Client: The site has a tryptophan on a helix, next to a strand bearing hydrophobic side chains. It belongs to the bacterial endoribonuclease YbeY, and I have a helical minibinder of 77 residues for it.

Target: MITVKKLAKTPLPAIPLQPIAEAVFGSNYELSLVICGDKLSRQLNRAWRGKDRPANVLSFPLDKTMGEIFINARRIKSEAKKLNQTARARYLHLFIHGLLHLKGLDHGSRMDKQEQQLLAKWSNEKYHYRTRYRDGGDSRSRR

Starting binder: MSEEDEALLELMAALLKRFKNNAEELSKFFDRFQNTSKEFLEKQIEILEEEIKTSDPEMRKVFKKRIKKDKKKIKKL

Here is the predicted structure of the unmutated complex.
Amino acid sequence: MITVKKLAKTPLPAIPLQPIAEAVFGSNYELSLVICGDKLSRQLNRAWRGKDRPANVLSFPLDKTMGEIFINARRIKSEAKKLNQTARARYLHLFIHGLLHLKGLDHGSRMDKQEQQLLAKWSNEKYHYRTRYRDGGDSRSRR
Amino acid sequence: MSEEDEALLELMAALLKRFKNNAEELSKFFDRFQNTSKEFLEKQIEILEEEIKTSDPEMRKVFKKRIKKDKKKIKKL
């Protein structure tokens, strides 16, 4: 189950938060997602990691079945521009990264592999091309 | 109190349960955790006073130290 609190006014595109979280943790995990800005992110990064600067994503494992992620909407926007990505692609990437950190993965080849697998499964382009046609059921968009 | 301060307090309360058996780690967390809002500090004191009731002596010492710092900071505000 995921609870979302959007504290930053910066608009963000929709991504499939619950299905992705369930893919990583299953259905018995309670996830809290907070969308924030630079100020709160800096305060948390200093307190949690000892670094006095904004982060793009911070993950707080609270227990085995509960965790909290803070995503910095300002960093989504600025990083998407620098990386020549959509804001949706960047937001999706940071959310997946945050989930894998909650699961206890650190930087390295295992994290990179799981990130790429989840990104491939949940990319906006992959979702868009999976739109059901009229014979197969519910249609969300046409080409 | 701002929605950001509320989110910080909720996270702090949840993290206190995680750190219950690690006074050194909790002390380091508090030393890095800075917020100047009077209302935030007052709410933090209330939470810590409640946690003292169920804490071992080592943890109570950490909480009392933090409460003392918060009260001193409130007087400065």

Consultant: That is the target's W48. Every structure and binding outcome here is computed, not measured. Each mutant of the binder is compared with the best design so far, which we call the reference.

Client: In the binder's first helix, E4 rests on the target's L40, and L8 on L40 and L44. Might E4→Y + L8→I be expected to bind more poorly?

Consultant: Yes, far poorer binding is expected, and no reliable complex emerges. A bulky ring or a side chain branching near the backbone may fit badly against those leucines, but either mutation could be responsible.

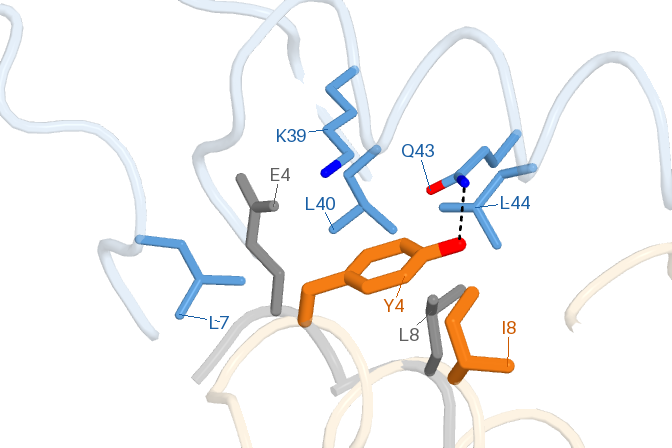
E4→Y + L8→I near the target's L40 and L44, with old side chains gray, new ones orange and target residues blue. These views use one predicted model apiece and draw its polar contacts as dashes; only those that persist from model to model count as bonds in the text.

Client: The binder's A13 has no lasting target contact, while F33, in the second helix, lies on the target's A47. With A13→V + F33→L, would binding get stronger?

Consultant: Yes, much stronger by prediction, and this becomes the reference. L33 keeps the contact with A47, and V13 stays off the interface. Leucine may sit more comfortably on that small alanine, though an indirect effect of V13 is also possible.

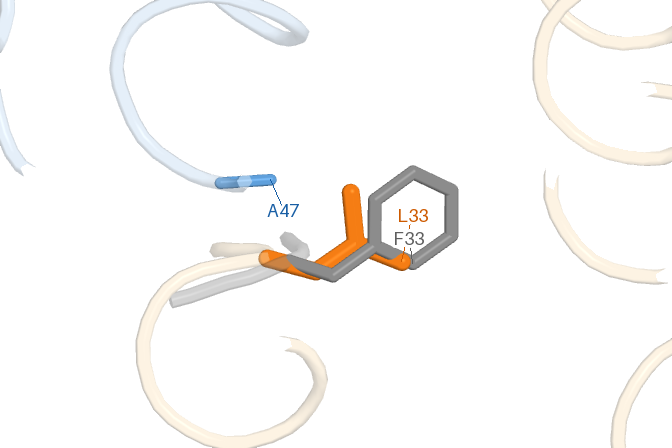
F33→L beside the target's A47.

Client: The binder's R18 hydrogen-bonds to the backbone of the target's P61, and F29 covers A47 and W48. Its R32 lies along R46, A47 and G50, with a backbone hydrogen bond to R46. Hypothetically, would R18→E + F29→K + R32→F make it worse or better?

Consultant: Far worse in the prediction, with no dependable placement. Glutamate cannot donate arginine's hydrogen bond, and lysine brings charge to a hydrophobic patch. Those are plausible costs, but the mutations cannot be separated.

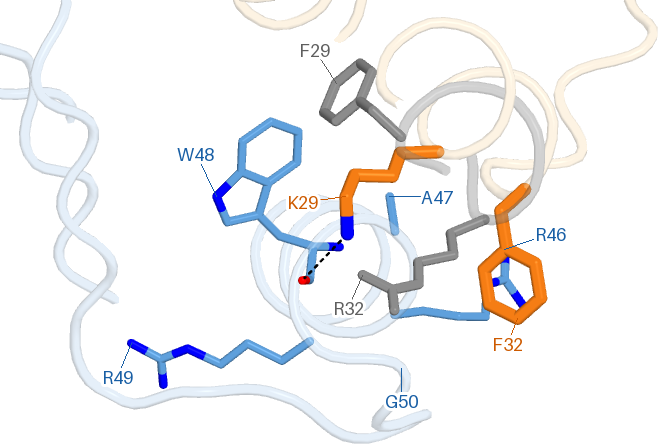
R32→F and F29→K by the target's R46, A47, W48 and G50.

Client: Take the binder's E4, on the target's L40, and R32, along R46, A47 and G50. With E4→Y + R32→W, would it hold on more firmly?

Consultant: No, it should hold far less firmly, and the model finds no convincing arrangement. Both failing mutants with Y4 carry another mutation, so tyrosine is only a suspect. A rigid tryptophan may also follow the target's helix less well than flexible arginine.

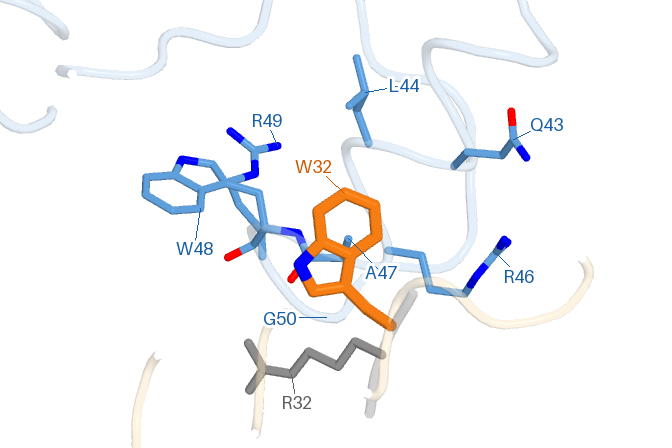
R32→W laid onto the earlier design's pose, near the target's R46, A47 and G50.

Client: The binder's E10 forms a salt bridge with the target's K5, and F29 touches A47 and W48. Is E10→V + F29→Y an upgrade?

Consultant: No, a large predicted downgrade, leaving the binder's position uncertain. Valine cannot pair with lysine's charge, and tyrosine adds a hydroxyl that may lack a partner. Either could matter.

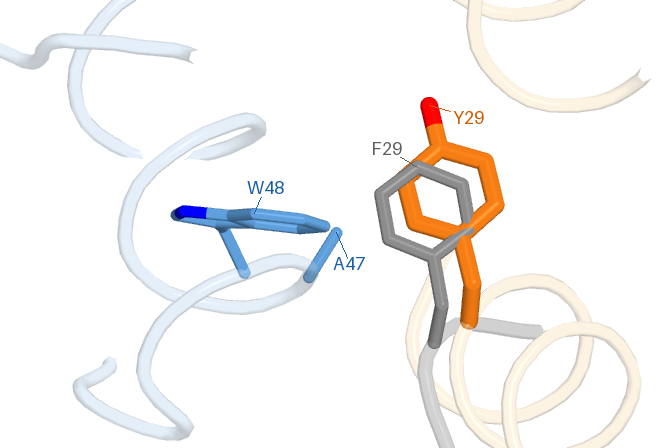
F29→Y next to the target's A47 and W48.

Client: The binder's R18 bonds to the backbone of the target's P61, L33 meets A47, and Q34, in a loop, lies against R46 with a backbone hydrogen bond. Might R18→K + L33→Y + Q34→L bind more poorly?

Consultant: Yes, much poorer binding is expected, without a trustworthy complex. Lysine has less reach than arginine, tyrosine returns a ring to position 33, and leucine removes a polar group beside R46. I cannot apportion the loss.

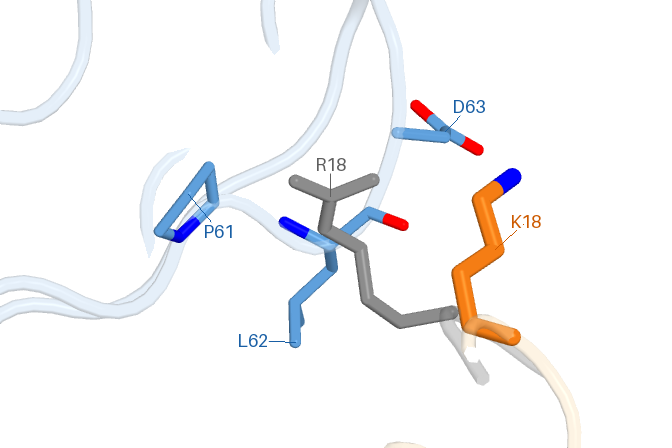
R18→K laid onto the earlier design's pose, near the target's P61, L62 and D63.

Client: In the binder's first helix, A7 grazes the target's L7 and L40, L11 sits on F60 and F70, and F19 meets W48. Would A7→V + L11→M + F19→V strengthen binding?

Consultant: No, it is predicted to weaken instead. V7 reaches L40 and F70, and M11 adds L44 and W48, but V19 loses W48. The binder's A14 and L15 also leave L62, and L15 leaves F60. The new contacts apparently fail to repay those losses.

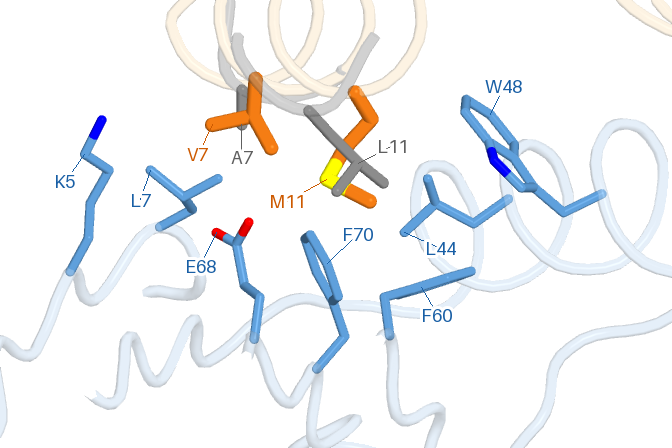
L11→M and A7→V among the target's L7, L44, W48, F60 and F70.

Client: The binder's E3 only brushes the target's L7, while L15 nestles among W48, F60 and L62. Would E3→D + L15→P make it worse or better?

Consultant: Far worse, as modelled, with no credible bound position. Proline is the likelier cause: it lacks the backbone hydrogen a helix needs, and here it replaces a central hydrophobic contact.

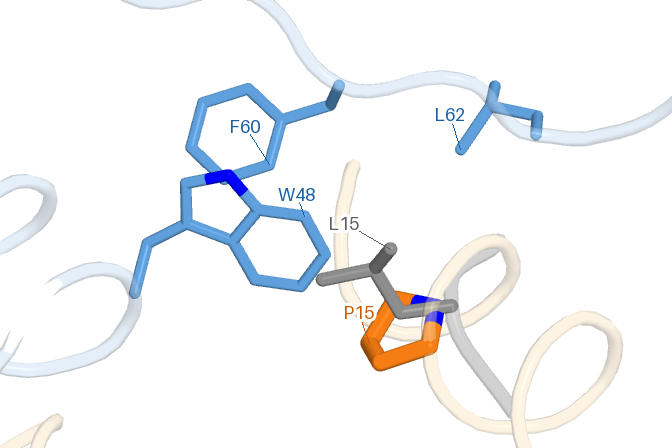
L15→P laid onto the earlier design's pose, facing the target's W48, F60 and L62.

Client: The binder's F19 touches the target's W48, and E25, in the second helix, makes no regular contact. With F19→Y + E25→L, would it hold on more firmly?

Consultant: Yes, more firmly by prediction, so this is the new reference. Y19 stays on W48 and L25 joins it. The gain comes even though the binder's L8 leaves L40, L15 leaves L62, and R18 loses its bond to P61. Fuller hydrophobic cover of the tryptophan is a reasonable explanation, though neither mutation appears alone.

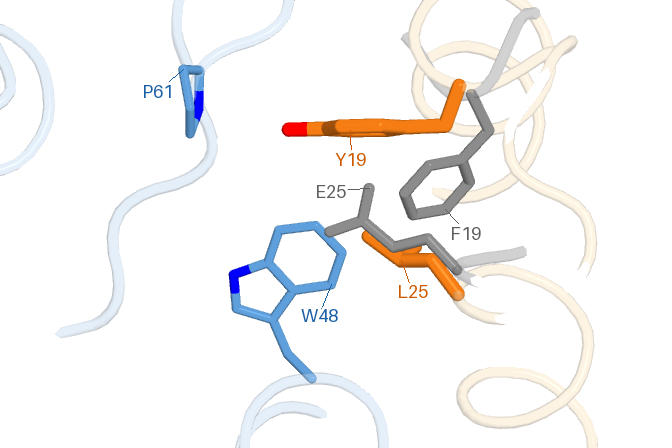
F19→Y and E25→L with the target's W48 and P61.

Client: Now the binder's R18 leans on the target's L62, and L33 is still on A47. Is R18→Q + L33→W an upgrade?

Consultant: No, a predicted downgrade. Both new residues keep those partners, and the binder's L8 even regains L40, so the contacts do not explain it. It is consistent with position 33 preferring leucine to a ring, but Q18 may contribute.

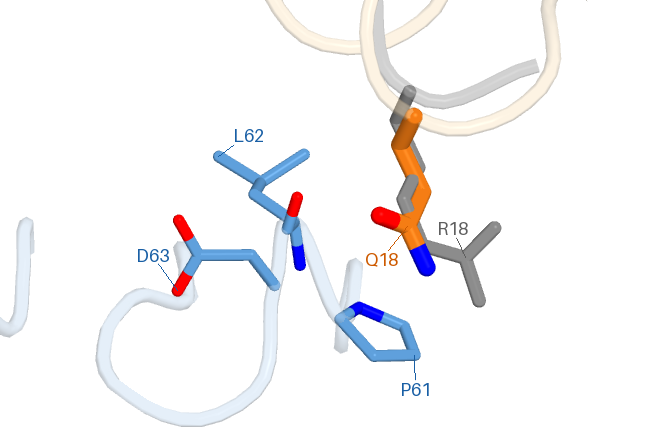
R18→Q near the target's P61, L62 and D63.

Client: The binder's E3 skims the target's L7. Neither L26, in the second helix, nor E51, in the third, has a consistent contact. Might E3→K + L26→I + E51→K bind more poorly?

Consultant: No, it should bind better, and it takes over as the reference. K3 still only skims L7, the others stay clear of the target, and the binder's F29 loses W48. The cause could be overall charge or internal packing, since the contacts offer no explanation.

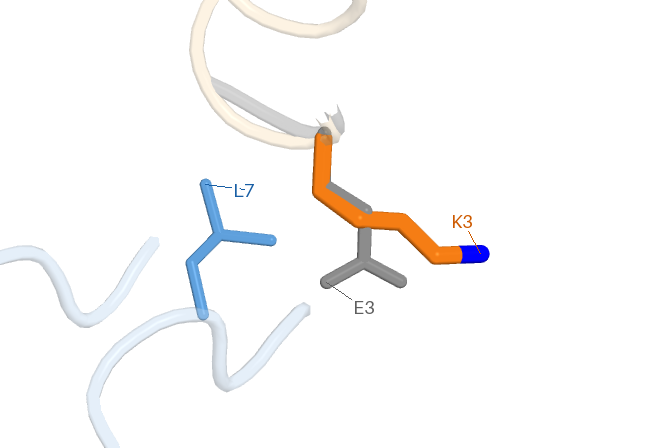
E3→K beside the target's L7.

Client: The binder's E4 now lies against the target's L7 and L40, while M12 has no stable contact. Would E4→D + M12→E strengthen binding?

Consultant: No, the prediction is much weaker binding, with no reliable docking. Aspartate keeps the charge but shortens the carbon stretch available to those leucines. Replacing methionine with a charged residue might also unsettle the binder's fold.

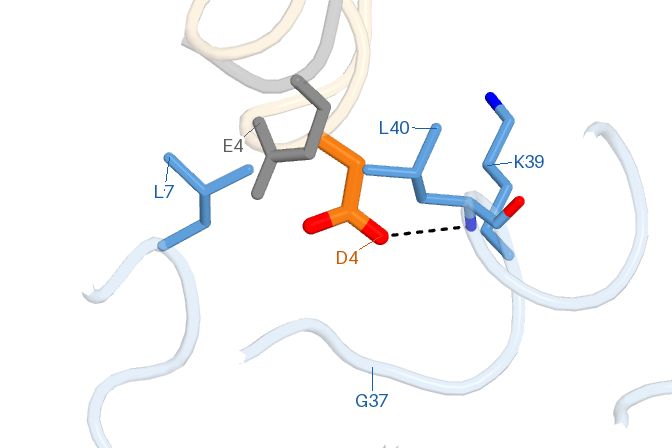
E4→D near the target's L7, K39 and L40.

Client: The binder's R18 rests on the target's L62, and F29 on A47. Would R18→M + F29→W make it worse or better?

Consultant: Neither, as far as the prediction goes, so the reference stays. M18 keeps L62, W29 touches both A47 and W48, and the binder's L11 loses L44. Position 18 seems able to do without its charge here, and 29 to accept a larger ring, unless their effects cancel.

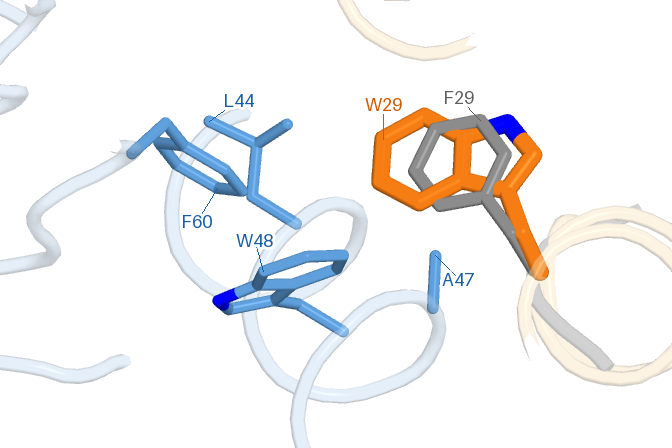
F29→W by the target's L44, A47, W48 and F60.

Client: The binder's K3 is at the fringe of the target's L7, and L11 fits among L44, F60 and F70. With K3→Q + L11→V, would it hold on more firmly?

Consultant: No, far less firmly in the model. Q3 settles onto L7, but V11 loses F60 and the binder shifts, taking its L15 off F60 and its L33 off A47. Valine is probably too short to fill leucine's place, though Q3 may play a part.

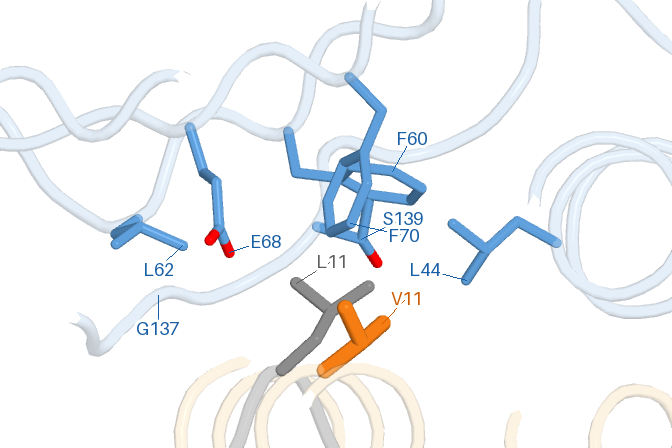
L11→V among the target's L44, F60, L62 and F70.

Client: The binder's L16, in the first helix, and N22 and S55, in loops, make no persistent target contact. Is L16→I + N22→D + S55→A an upgrade?

Consultant: No, more of a predicted sidegrade, and it is not carried forward. The new residues also stay off the interface, which may be why little changes.

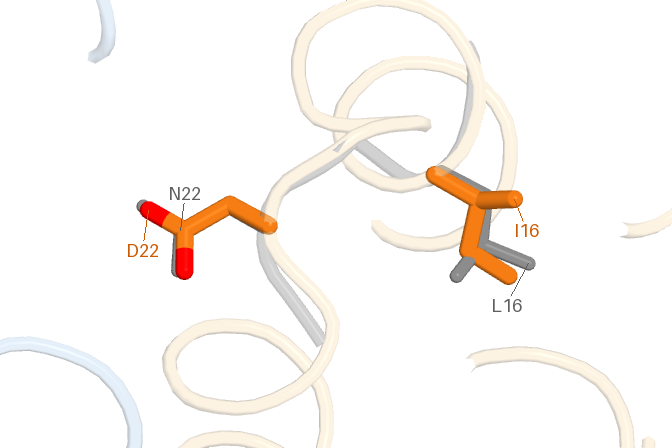
L16→I and N22→D, with no target residue close enough to be drawn.

Client: The binder's E4 touches the target's L7 and L40, and its neighbor D5 has no steady partner. Might E4→D + D5→E bind more poorly?

Consultant: Yes, far poorer binding is expected, and no clear binding mode remains. Net charge is unchanged, and both mutants with D4 fail, which suggests that glutamate's length matters there. Both do carry a second mutation, however.

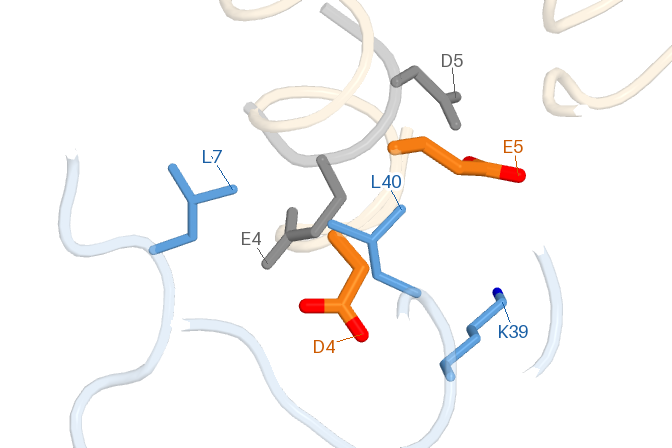
E4→D and D5→E near the target's L7, K39 and L40.

Client: The binder's F29 and L33 both lie on the target's A47. Would F29→Y + L33→R strengthen binding?

Consultant: No, it should weaken sharply, and the complex cannot be placed with confidence. Both mutations add polar groups around alanine's methyl. Since the mutant with W29 is tolerated, tyrosine's hydroxyl is a likelier problem than its size, though R33 alone could explain this result.

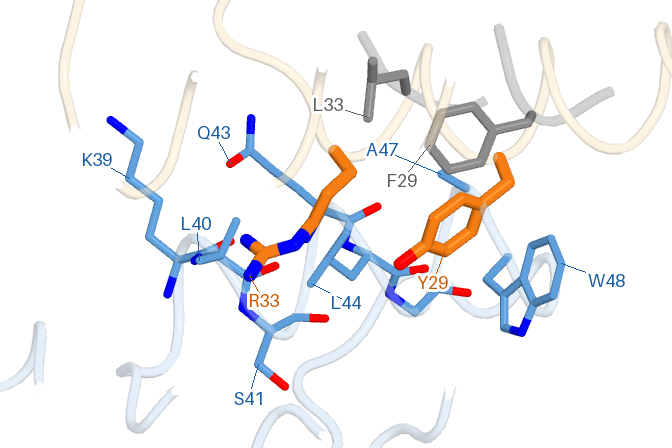
F29→Y and L33→R laid onto the earlier design's pose, near the target's L44, A47 and W48.

Client: Which design is best overall?

Consultant: The one carrying E3→K + A13→V + F19→Y + E25→L + L26→I + F33→L + E51→K. It is predicted to bind far better than the start, with a confidently modelled interface.

Final binder: MSKEDEALLELMVALLKRYKNNAELISKFFDRLQNTSKEFLEKQIEILEEKIKTSDPEMRKVFKKRIKKDKKKIKKL

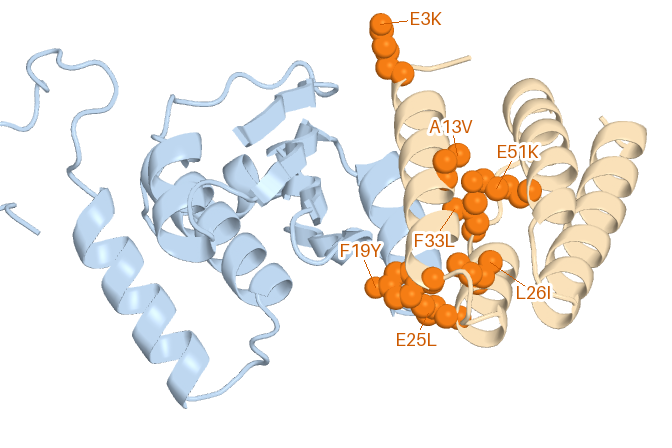
The whole final complex, with the target pale blue, the binder pale orange and side chains that differ from the start as orange spheres.

Client: What does this target want from a binder?

Consultant: The predictions favor hydrophobic cover for the target's W48, supplied by the binder's L15, Y19 and L25. They favor leucine at binder position 11, against L44, F60 and F70, flanked by L8 on L44 and L15 on F60. The target's L62 takes the binder's A14 and a long side chain at 18, arginine or methionine. Its A47 suits phenylalanine or tryptophan at 29 and leucine at 33.

Around that core, the favored design keeps the binder's E4 against L7 and L40, E10 paired with K5, and R32 and Q34 hydrogen-bonded to R46.

The predictions argue against proline in the first helix, valine at 11 or 19, aspartate or tyrosine at 4, lysine or tyrosine at 29, rings at 32, and rings or arginine at 33. Each of those appears only alongside other mutations, so these are leads rather than proven causes.